Researcher: The target is TonB, the energy transducer that powers outer-membrane nutrient uptake in Pseudomonadota. The site combines a strand near its C-terminus with neighbouring helices and loops.

Target sequence: MATVARKEGEGASSHSRSEPRTAAQAARPVPEGARPLFFAHIRYPWQARRMGWQGRVEVGFDVLARRLNHVRLLASSGHHVLDDAALDGVKAVDRVDLADGSYVLPVRFVLQ

Starting minibinder: SKREILRNFFRWVYRILSKGSEGEDLVFEISDKGLKEVFETFRSDPELIRVFRELLGEEEAEKLLKEEDEDDFVYMLLPKLADFLSNQ

Predicted starting complex, target first:
């Protein structure tokens, strides 16, 4: 099987096989319709809210046969508590209606 | 339908506790007031409680209703509700 991308993640690909390679697929954004499921599993920690901590975490993951794997931190918010909240929430999602591939979910924690 | 009652409630929660999306970002804009409002709204609506109990189960409903902390309640409720609604 040959998967060719112009950068990481899914891109326009029509190249013939050459061969062993890390599958370099561009990570694609989580579609808007799927985001509420992730929202429901990500908690804005009470301690972070009390400390006034805000930030943006980028979480990456792969989907195969409607299940997540390889959940990883792509970009830190600067606060481990927020980073862990986003990672733990995504890891808790069991099944998704998403095509196989690599995804990125940027999560912003904002106080009102 | 009973399922739609839960879906409408979940959509409302999503609007209360988040800005939804900005571009590719999932945005949480949370206040203690918003969490309290979700807690109070669910617990003061007998029809919503009844539907939750019927569709998600008696044991799950009892665990949820025993939780008196607003934060823990909401974060127990949301994943169960979302998982149920996504399993079609």
């Amino acid at each position: 099987m040959a998967t060719v991308a112009r950068k990481e993640g899914e891109g326009a690909s029509s190249h013939s096989r050459s061969e062993p390679r890390t599958a370099a697929q561009a990570a694609r954004p989580v579609p808007e319709g799927a985001r509420p499921l992730f929202f429901a599993h990500i908690r804005y920690p009470w301690q972070a809210r009390r400390m006034g901590w805000q930030g943006r975490v980028e979480v990456g993951f792969d989907v195969l046969a409607r299940r997540l794997n390889h959940v990883r931190l792509l970009a830190s918010s600067g606060h481990h508590v927020l980073d862990d909240a986003a990672l733990d929430g995504v890891k808790a999602v069991d099944r998704v209606d998403l095509a196989d591939g690599s995804y990125v979910l940027p999560v912003r924690f904002v106080l009102q | 339908s009973k399922r739609e009652i839960l879906r409408n409630f979940f959509r409302w929660v999503y609007r209360i506790l988040s800005k939804g999306s900005e571009g590719e970002d999932l945005v949480f804009e949370i206040s203690d007031k918003g969490l309290k409002e979700v807690f109070e709204t669910f617990r003061s609506d007998p029809e919503l409680i009844r539907v939750f109990r019927e569709l998600l189960g008696e044991e799950e409903a009892e665990k949820l209703l025993k939780e008196e902390d607003e934060d823990d309640f909401v974060y127990m409720l949301l994943p169960k509700l979302a998982d149920f609604l996504s399993n079609q």

Modeller: All structures and binding effects here are computed predictions, not experimental findings. The binder's first strand pairs with the target's strand, flanked by binder helices 1 and 5. Edited residues are always the binder's, and the partners they touch are the target's. Each design is compared with the parent sequence, the best so far.

Researcher: Loop residue Glu24 touches Pro29, Asp25 forms salt bridges with Arg56 and Arg108, and Met76 has no lasting contact. Does Glu24→Ser/Asp25→Glu/Met76→Arg weaken or strengthen binding?

Modeller: Neither; predicted binding is steady, and the parent sequence stays. Ser24 only grazes the target, while Glu25 keeps both bridges, preserving the charge pairing.

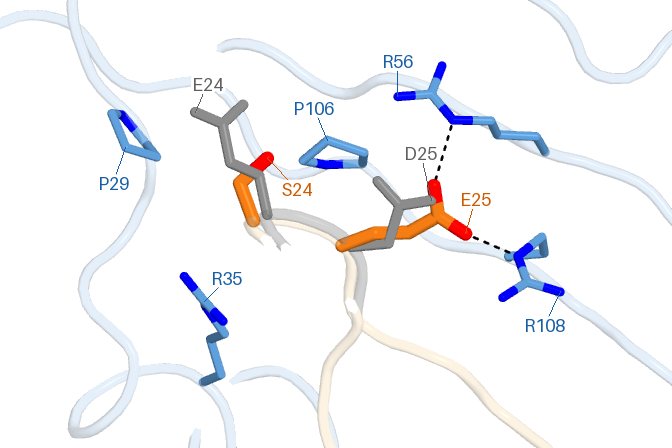
Asp25→Glu and Glu24→Ser near target Pro29, Arg56 and Arg108, with old side chains gray, new ones orange and target residues blue. Only one of the repeated predictions is pictured each time, with dashes for its possible hydrogen bonds; the text follows the consensus of the predictions, so the two can differ.

Researcher: In helix 1, Phe10 touches Pro36 and Ala40, Tyr14 touches Pro36 and Phe39, and Leu17 touches Phe39. Would Phe10→Ile/Tyr14→Asp/Leu17→Met loosen the binder's grip?

Modeller: Yes, its predicted grip loosens greatly. Ile10 loses Ala40, Met17 disengages, and Asp14 puts charge against nonpolar rings. This patch probably needs bulky hydrophobic cover.

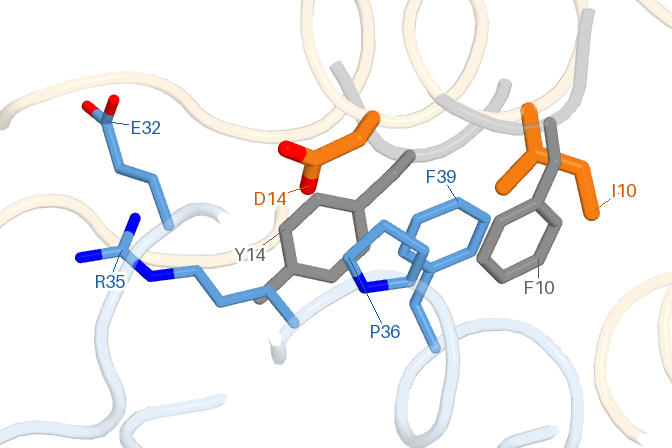
Tyr14→Asp and Phe10→Ile near target Pro36 and Phe39, with the old binder overlaid on the new pose.

Researcher: Strand residue Phe28 contacts Phe39, Ile42, Val107 and Phe109. In helix 5, Asp71 bridges Arg43 and Arg49, and Leu78 touches Phe39 and Ala40. After Phe28→Leu/Asp71→Glu/Leu78→Met, how well does it bind?

Modeller: Better, by prediction, so this becomes the parent sequence. Leu28 keeps Ile42, Phe109 and the strand's hydrogen bonds; Glu71 and Met78 keep their partners. More flexible side chains may fit more comfortably, but no single edit can be credited.

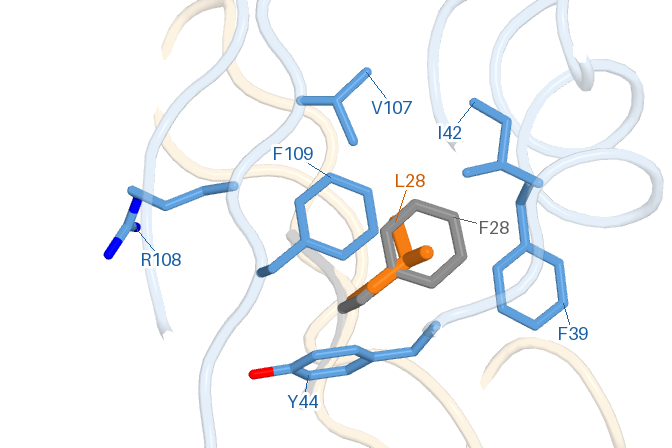
Phe28→Leu among target Phe39, Ile42, Val107 and Phe109.

Researcher: Asp25 bridges its arginines, strand residue Leu26 contacts Phe38, Phe39 and Leu105, and Glu29 touches Gln112. Would Asp25→Glu/Leu26→Val/Glu29→Asn be preferred?

Modeller: Yes, it is predicted to bind better and becomes the parent sequence. Glu25 adds packing against Pro106 and Arg108, Val26 trades Phe38 for Arg35, and Asn29 adds Val110. Valine's preference for strands may help; Glu25 brought no gain in its earlier combination.

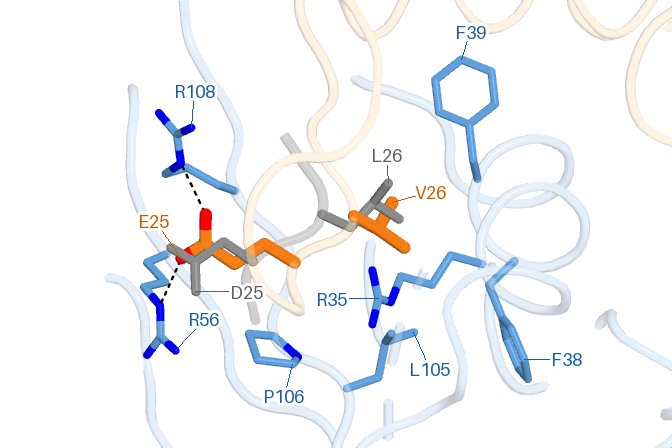
Leu26→Val and Asp25→Glu near target Phe39, Leu105 and Arg108, with the old binder overlaid on the new pose.

Researcher: Val13 makes no stable contact, Glu24 touches Pro29, and Ser86, in helix 5, touches Leu37. What happens with Val13→Ile/Glu24→Ser/Ser86→Ala?

Modeller: Predicted binding stays put, as does the parent sequence. Ser24 merely brushes the target and Ala86 still meets Leu37, so neither the acid nor the hydroxyl seems essential.

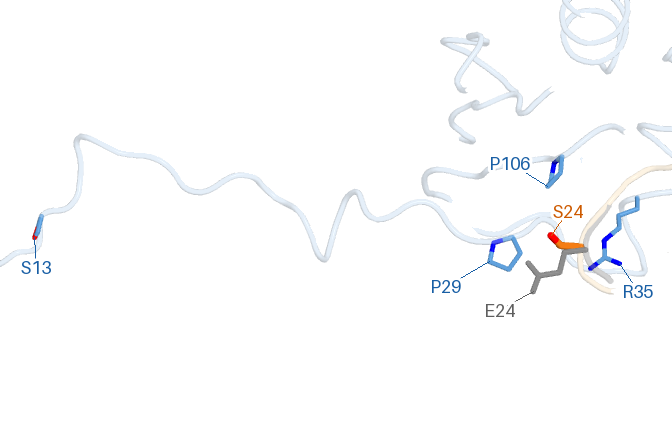
Glu24→Ser near target Pro29, Arg35 and Pro106.

Researcher: Phe9 and Glu47 lack target contacts; Glu71 bridges Arg43 and Arg49. Say whether Phe9→Ser/Glu47→Trp/Glu71→Asp hurts or helps.

Modeller: It hurts predicted binding. Asp71 keeps both bridges, so the contacts don't explain it. Losing Phe9 might disturb the binder's own packing.

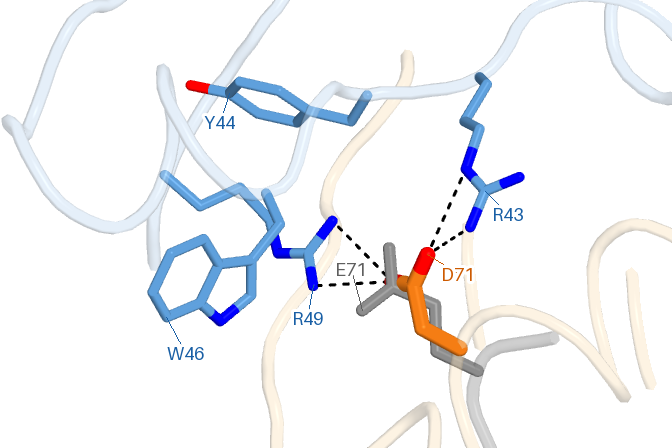
Glu71→Asp near target Arg43 and Arg49.

Researcher: Ser18 touches Phe39 and Glu24 touches Pro29. Tyr75, in helix 5, lies against Arg43 and hydrogen-bonds to Tyr44's backbone. Does Ser18→Glu/Glu24→Met/Tyr75→Phe weaken or strengthen binding?

Modeller: It weakens predicted binding. Phe75 adds His41 but cannot make that hydrogen bond, Glu18 sets a charge against Phe39, and binder Ile30 loses Tyr44 and Arg49. Any of these could contribute.

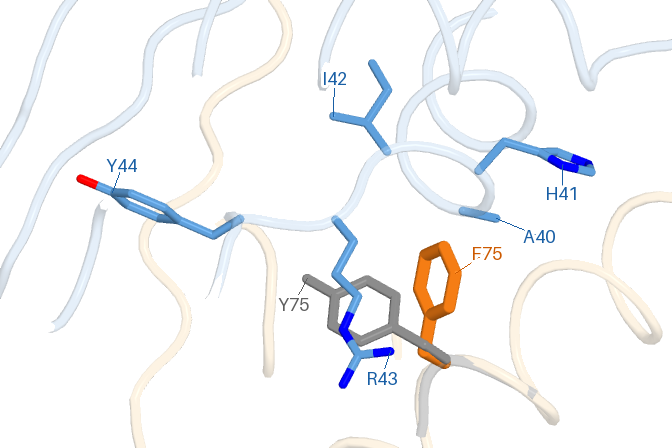
Tyr75→Phe near target His41, Arg43 and Tyr44.

Researcher: Ser21 grazes Arg35, Glu24 touches Pro29, and Val26 contacts Arg35, Phe39 and Leu105. Would Ser21→Ala/Glu24→Lys/Val26→Ala lose grip?

Modeller: Yes, the modelled grip loosens. Lys24 gains a backbone hydrogen bond to Arg35, but Ala26 retains only its strand pairing. The lost side-chain packing is a likely cause.

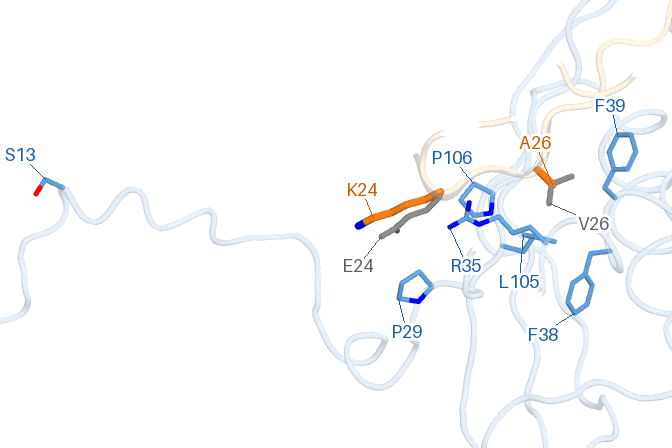
Val26→Ala and Glu24→Lys near target Arg35, Phe39 and Leu105.

Researcher: Phe10 covers Pro36 and Ala40, loop residue Lys19 grazes Gln112, and Glu71 bridges two arginines. After Phe10→Ile/Lys19→Phe/Glu71→Ala, how well does it bind?

Modeller: Far less well, by prediction. Phe19 reaches Arg35, Pro36 and Phe39, but Ile10 loses contact and Ala71 cannot pair with arginine. The new packing apparently fails to compensate.

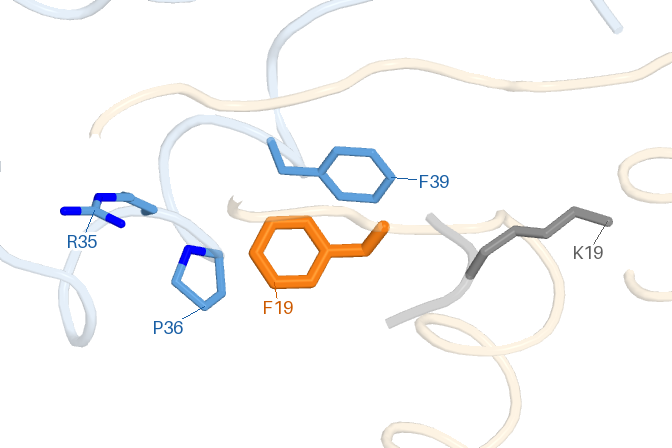
Lys19→Phe near target Arg35, Pro36 and Phe39, with the old binder overlaid on the new pose.

Researcher: Glu24 touches Pro29, Leu81 has no regular partner, and Ser86 touches Leu37. Would Glu24→Ser/Leu81→Ile/Ser86→Ala be preferred?

Modeller: No; neither design is predicted to bind better. Ser24 again skims the surface, Ala86 keeps Leu37, and Ile81 makes no contact. These positions seem to accept modest changes.

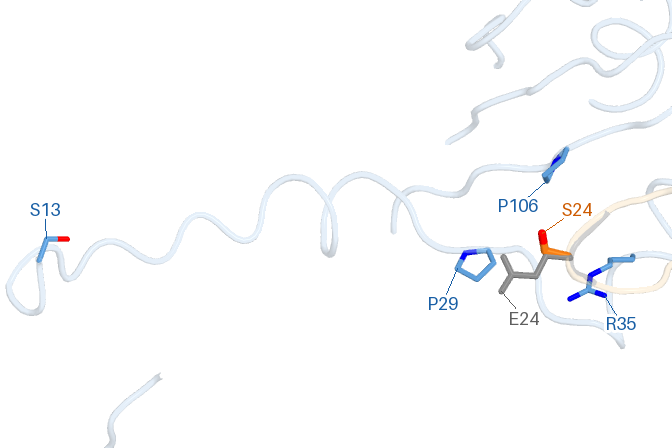
Glu24→Ser beside target Pro29 and Arg35.

Researcher: Asn8 lacks contacts, Leu28 now meets Phe39, Ile42 and Phe109, and Ser86 touches Leu37. What happens with Asn8→His/Leu28→Phe/Ser86→Asn?

Modeller: Predicted binding decreases, although Phe28 regains Val107 and Asn86 hydrogen-bonds to Arg95's backbone. Binder Glu71 and Asp72 lose Arg43, and binder Ala82 loses Leu37, so the larger ring may displace helix 5.

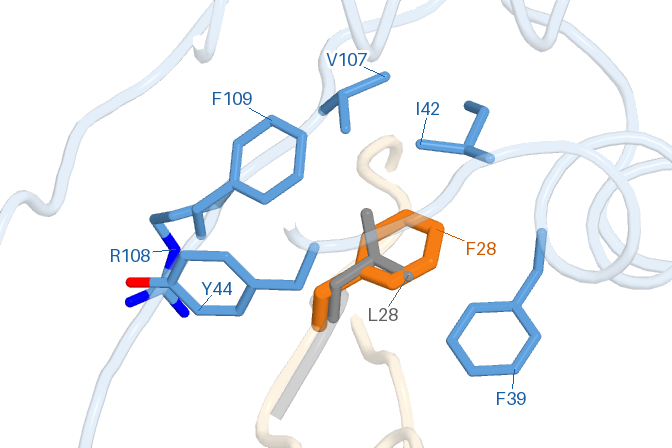
Leu28→Phe among target Phe39, Ile42, Val107 and Phe109.

Researcher: Asn8 lacks contacts, Glu25 bridges Arg56 and Arg108, and Asp72, in helix 5, bridges Arg43. Say whether Asn8→Ala/Glu25→Pro/Asp72→Trp hurts or helps.

Modeller: It hurts, in the prediction. Pro25 touches Arg35 and Pro106, and Trp72 lies against Arg43, but neither offers charge. Binder Glu24 picks up Arg56, yet Arg108 loses its bridge, which probably matters.

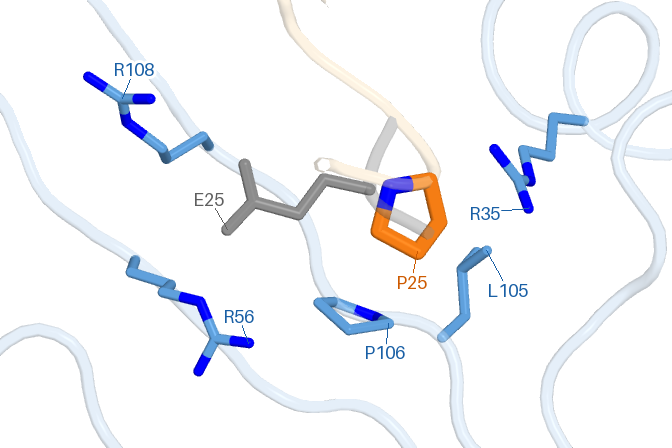
Glu25→Pro near target Arg35, Arg56, Pro106 and Arg108.

Researcher: Phe10 covers Pro36 and Ala40, Glu24 touches Pro29, and Asp83 hydrogen-bonds to His41. Does Phe10→Tyr/Glu24→Ala/Asp83→Val weaken or strengthen binding?

Modeller: Neither; modelled binding holds, and the parent sequence stays. Tyr10 loses Ala40 but stays on Pro36 and hydrogen-bonds to its backbone. Ala24 and Val83 make only glancing contact. An aromatic at 10 seems sufficient, and the His41 bond dispensable.

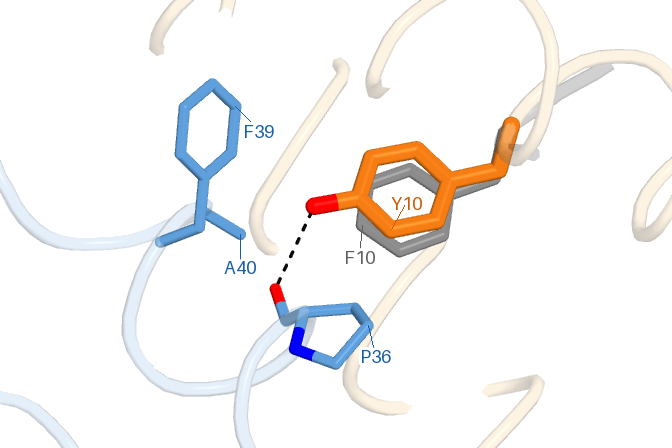
Phe10→Tyr near target Pro36, Phe39 and Ala40.

Researcher: Loop residue Gly23 bonds to Arg35 through its backbone, Asp45 lacks contacts, and Tyr75 engages Arg43 and Tyr44. Would Gly23→Leu/Asp45→Gly/Tyr75→Phe lose grip?

Modeller: Yes, its predicted grip loosens. Leu23 loses Arg35, perhaps because the loop needs glycine's flexibility. Phe75 keeps Arg43 but again lacks the Tyr44 bond.

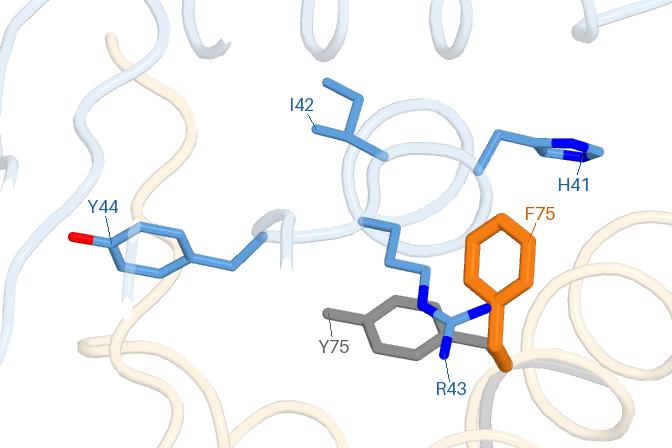
Tyr75→Phe beside target Arg43 and Tyr44.

Researcher: Arg11 has no persistent contact, Lys19 grazes Gln112, and Asp72 bridges Arg43. After Arg11→Asn/Lys19→Gly/Asp72→Lys, how well does it bind?

Modeller: About as well, by prediction, so the parent sequence stands. None of the new residues holds the target, and binder Glu71 also loses Arg43, though binder Tyr75 gains a backbone hydrogen bond to it. The Arg43 salt bridges appear expendable.

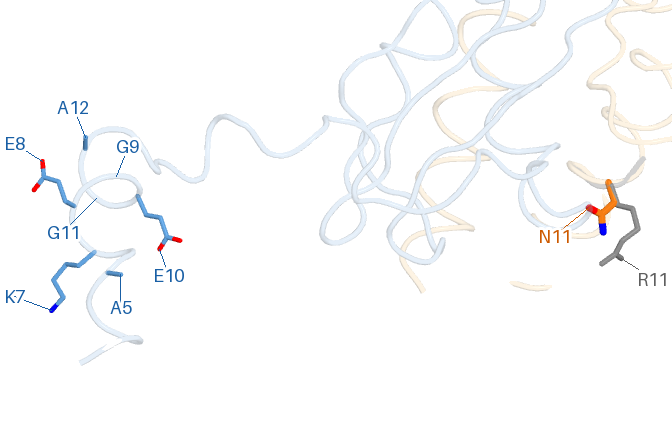
Arg11→Asn near target Lys7, Glu8 and Glu10.

Researcher: Phe9 lacks contacts, Leu28 meets Phe39, Ile42 and Phe109, and Leu35, in helix 2, grazes Arg49. Would Phe9→Arg/Leu28→Ile/Leu35→Trp be preferred?

Modeller: No, the parent sequence is predicted to bind far better. Ile28 keeps its partners and adds Tyr44, but binder Asp32 loses its Arg49 bridge and binder Pro79 leaves His41. Arg9 and Trp35, neither touching the target, may distort the binder's fold.

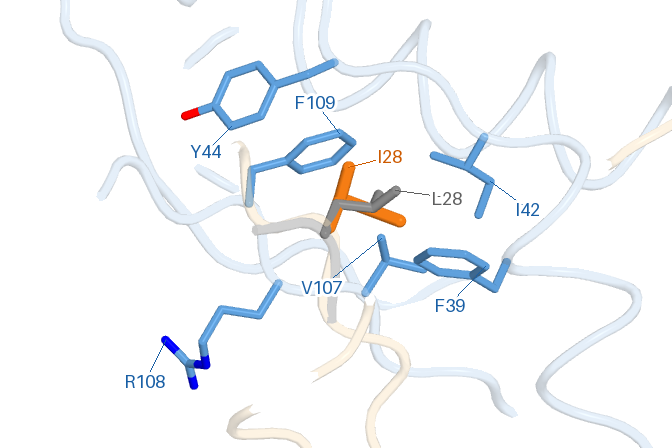
Leu28→Ile among target Phe39, Ile42, Tyr44 and Phe109.

Researcher: Leu28 sits in that hydrophobic pocket, Asp72 bridges Arg43, and Tyr75 engages Arg43 and Tyr44. What happens with Leu28→Gln/Asp72→Tyr/Tyr75→Asp?

Modeller: Predicted binding drops sharply. Gln28 hydrogen-bonds to the backbones of Phe39 and Ile42, Asp75 bridges Arg43, and Tyr72 disengages. The new bonds probably cannot repay burying a polar group and removing Tyr75's ring.

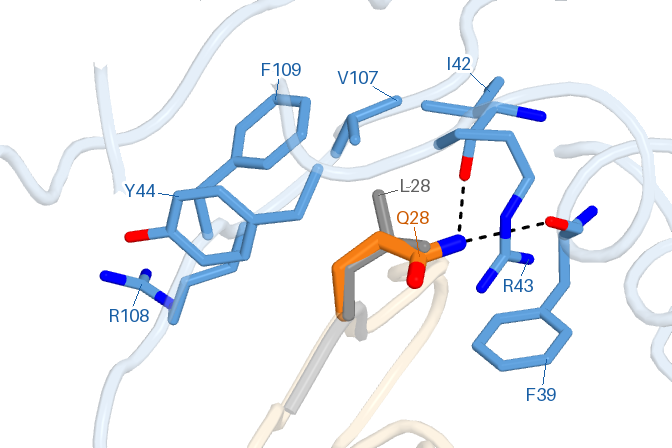
Leu28→Gln among target Phe39, Ile42 and Phe109.

Researcher: Trp12 lacks contacts, Tyr14 covers Pro36 and Phe39, and Tyr75 engages Arg43 and Tyr44. Say whether Trp12→Leu/Tyr14→Leu/Tyr75→Glu hurts or helps.

Modeller: It hurts predicted binding badly. Leu14 keeps both partners. Glu75 bridges Arg43 but loses Tyr44, while binder Glu71 and Asp72 lose Arg43. Charge seems a poor substitute for tyrosine, though the two lost helix 1 aromatics may also matter.

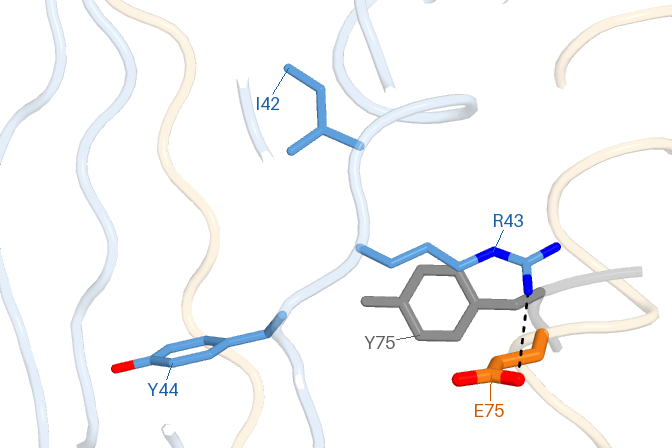
Tyr75→Glu near target Ile42, Arg43 and Tyr44.

Researcher: Glu25 bridges Arg56 and Arg108, Leu28 occupies the pocket, and Leu48, in helix 3, lacks contacts. Does Glu25→Asp/Leu28→Phe/Leu48→Trp weaken or strengthen binding?

Modeller: It greatly weakens predicted binding. Asp25 keeps both bridges but loses packing on Pro106 and Arg108, and Phe28 adds Val107. That hardly explains so large a drop; Trp48 might crowd the binder's interior.

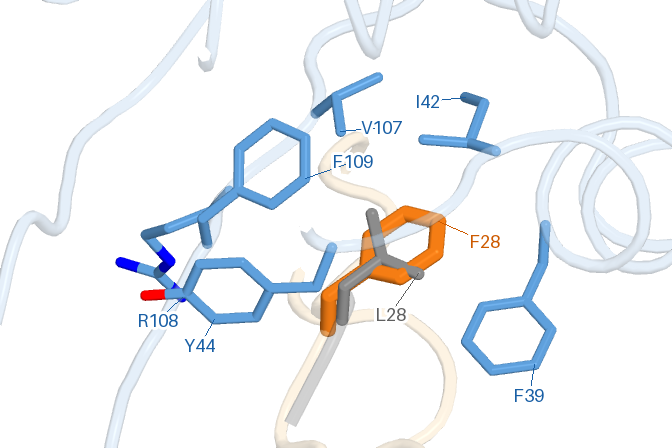
Leu28→Phe beside target Phe39, Val107 and Phe109.

Researcher: Which design is best overall?

Modeller: The one carrying Asp25→Glu/Leu26→Val/Phe28→Leu/Glu29→Asn/Asp71→Glu/Leu78→Met. It is predicted to bind better than the start, with a confidently modelled interface.

Final sequence: SKREILRNFFRWVYRILSKGSEGEEVVLNISDKGLKEVFETFRSDPELIRVFRELLGEEEAEKLLKEEDEEDFVYMLMPKLADFLSNQ

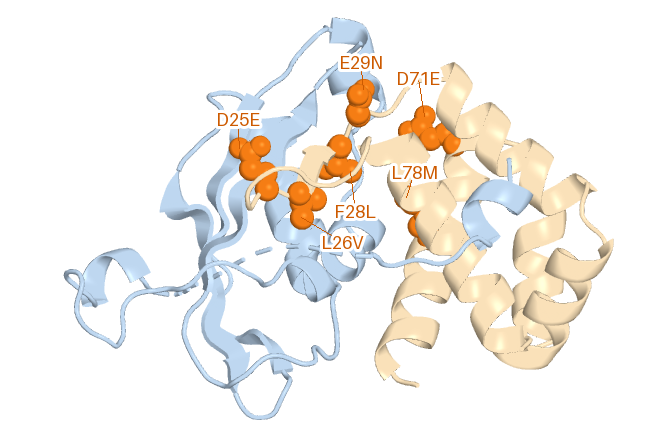
The final complex, with target pale blue, binder pale orange and side chains that differ from the start as orange spheres.

Researcher: What does this target want from a binder?

Modeller: Since edits come in groups, each preference is an inference. The predictions favor a strand paired with target Pro106, Arg108 and Val110, carrying valine at binder position 26 and leucine at 28 against the hydrophobic surface around target Phe39. They favor aromatics at 10 and 14 over target Pro36, and methionine at 78 against Phe39 and Ala40.

Around that core, they favor glycine at 23, glutamate at 25 for target Arg56 and Arg108, acids at 32 and 71 for Arg49, and tyrosine at 75 to lie against Arg43 and bond to Tyr44's backbone. Positions 24 and 86 tolerate small residues, and the acids at 72 and 83 look optional.

They disfavor shrinking 26, a ring or polar group at 28, charge on the hydrophobic patch, and replacing Tyr75. Drastic changes at 9, 35 or 48 also look risky, even though those binder positions have little or no contact with the target.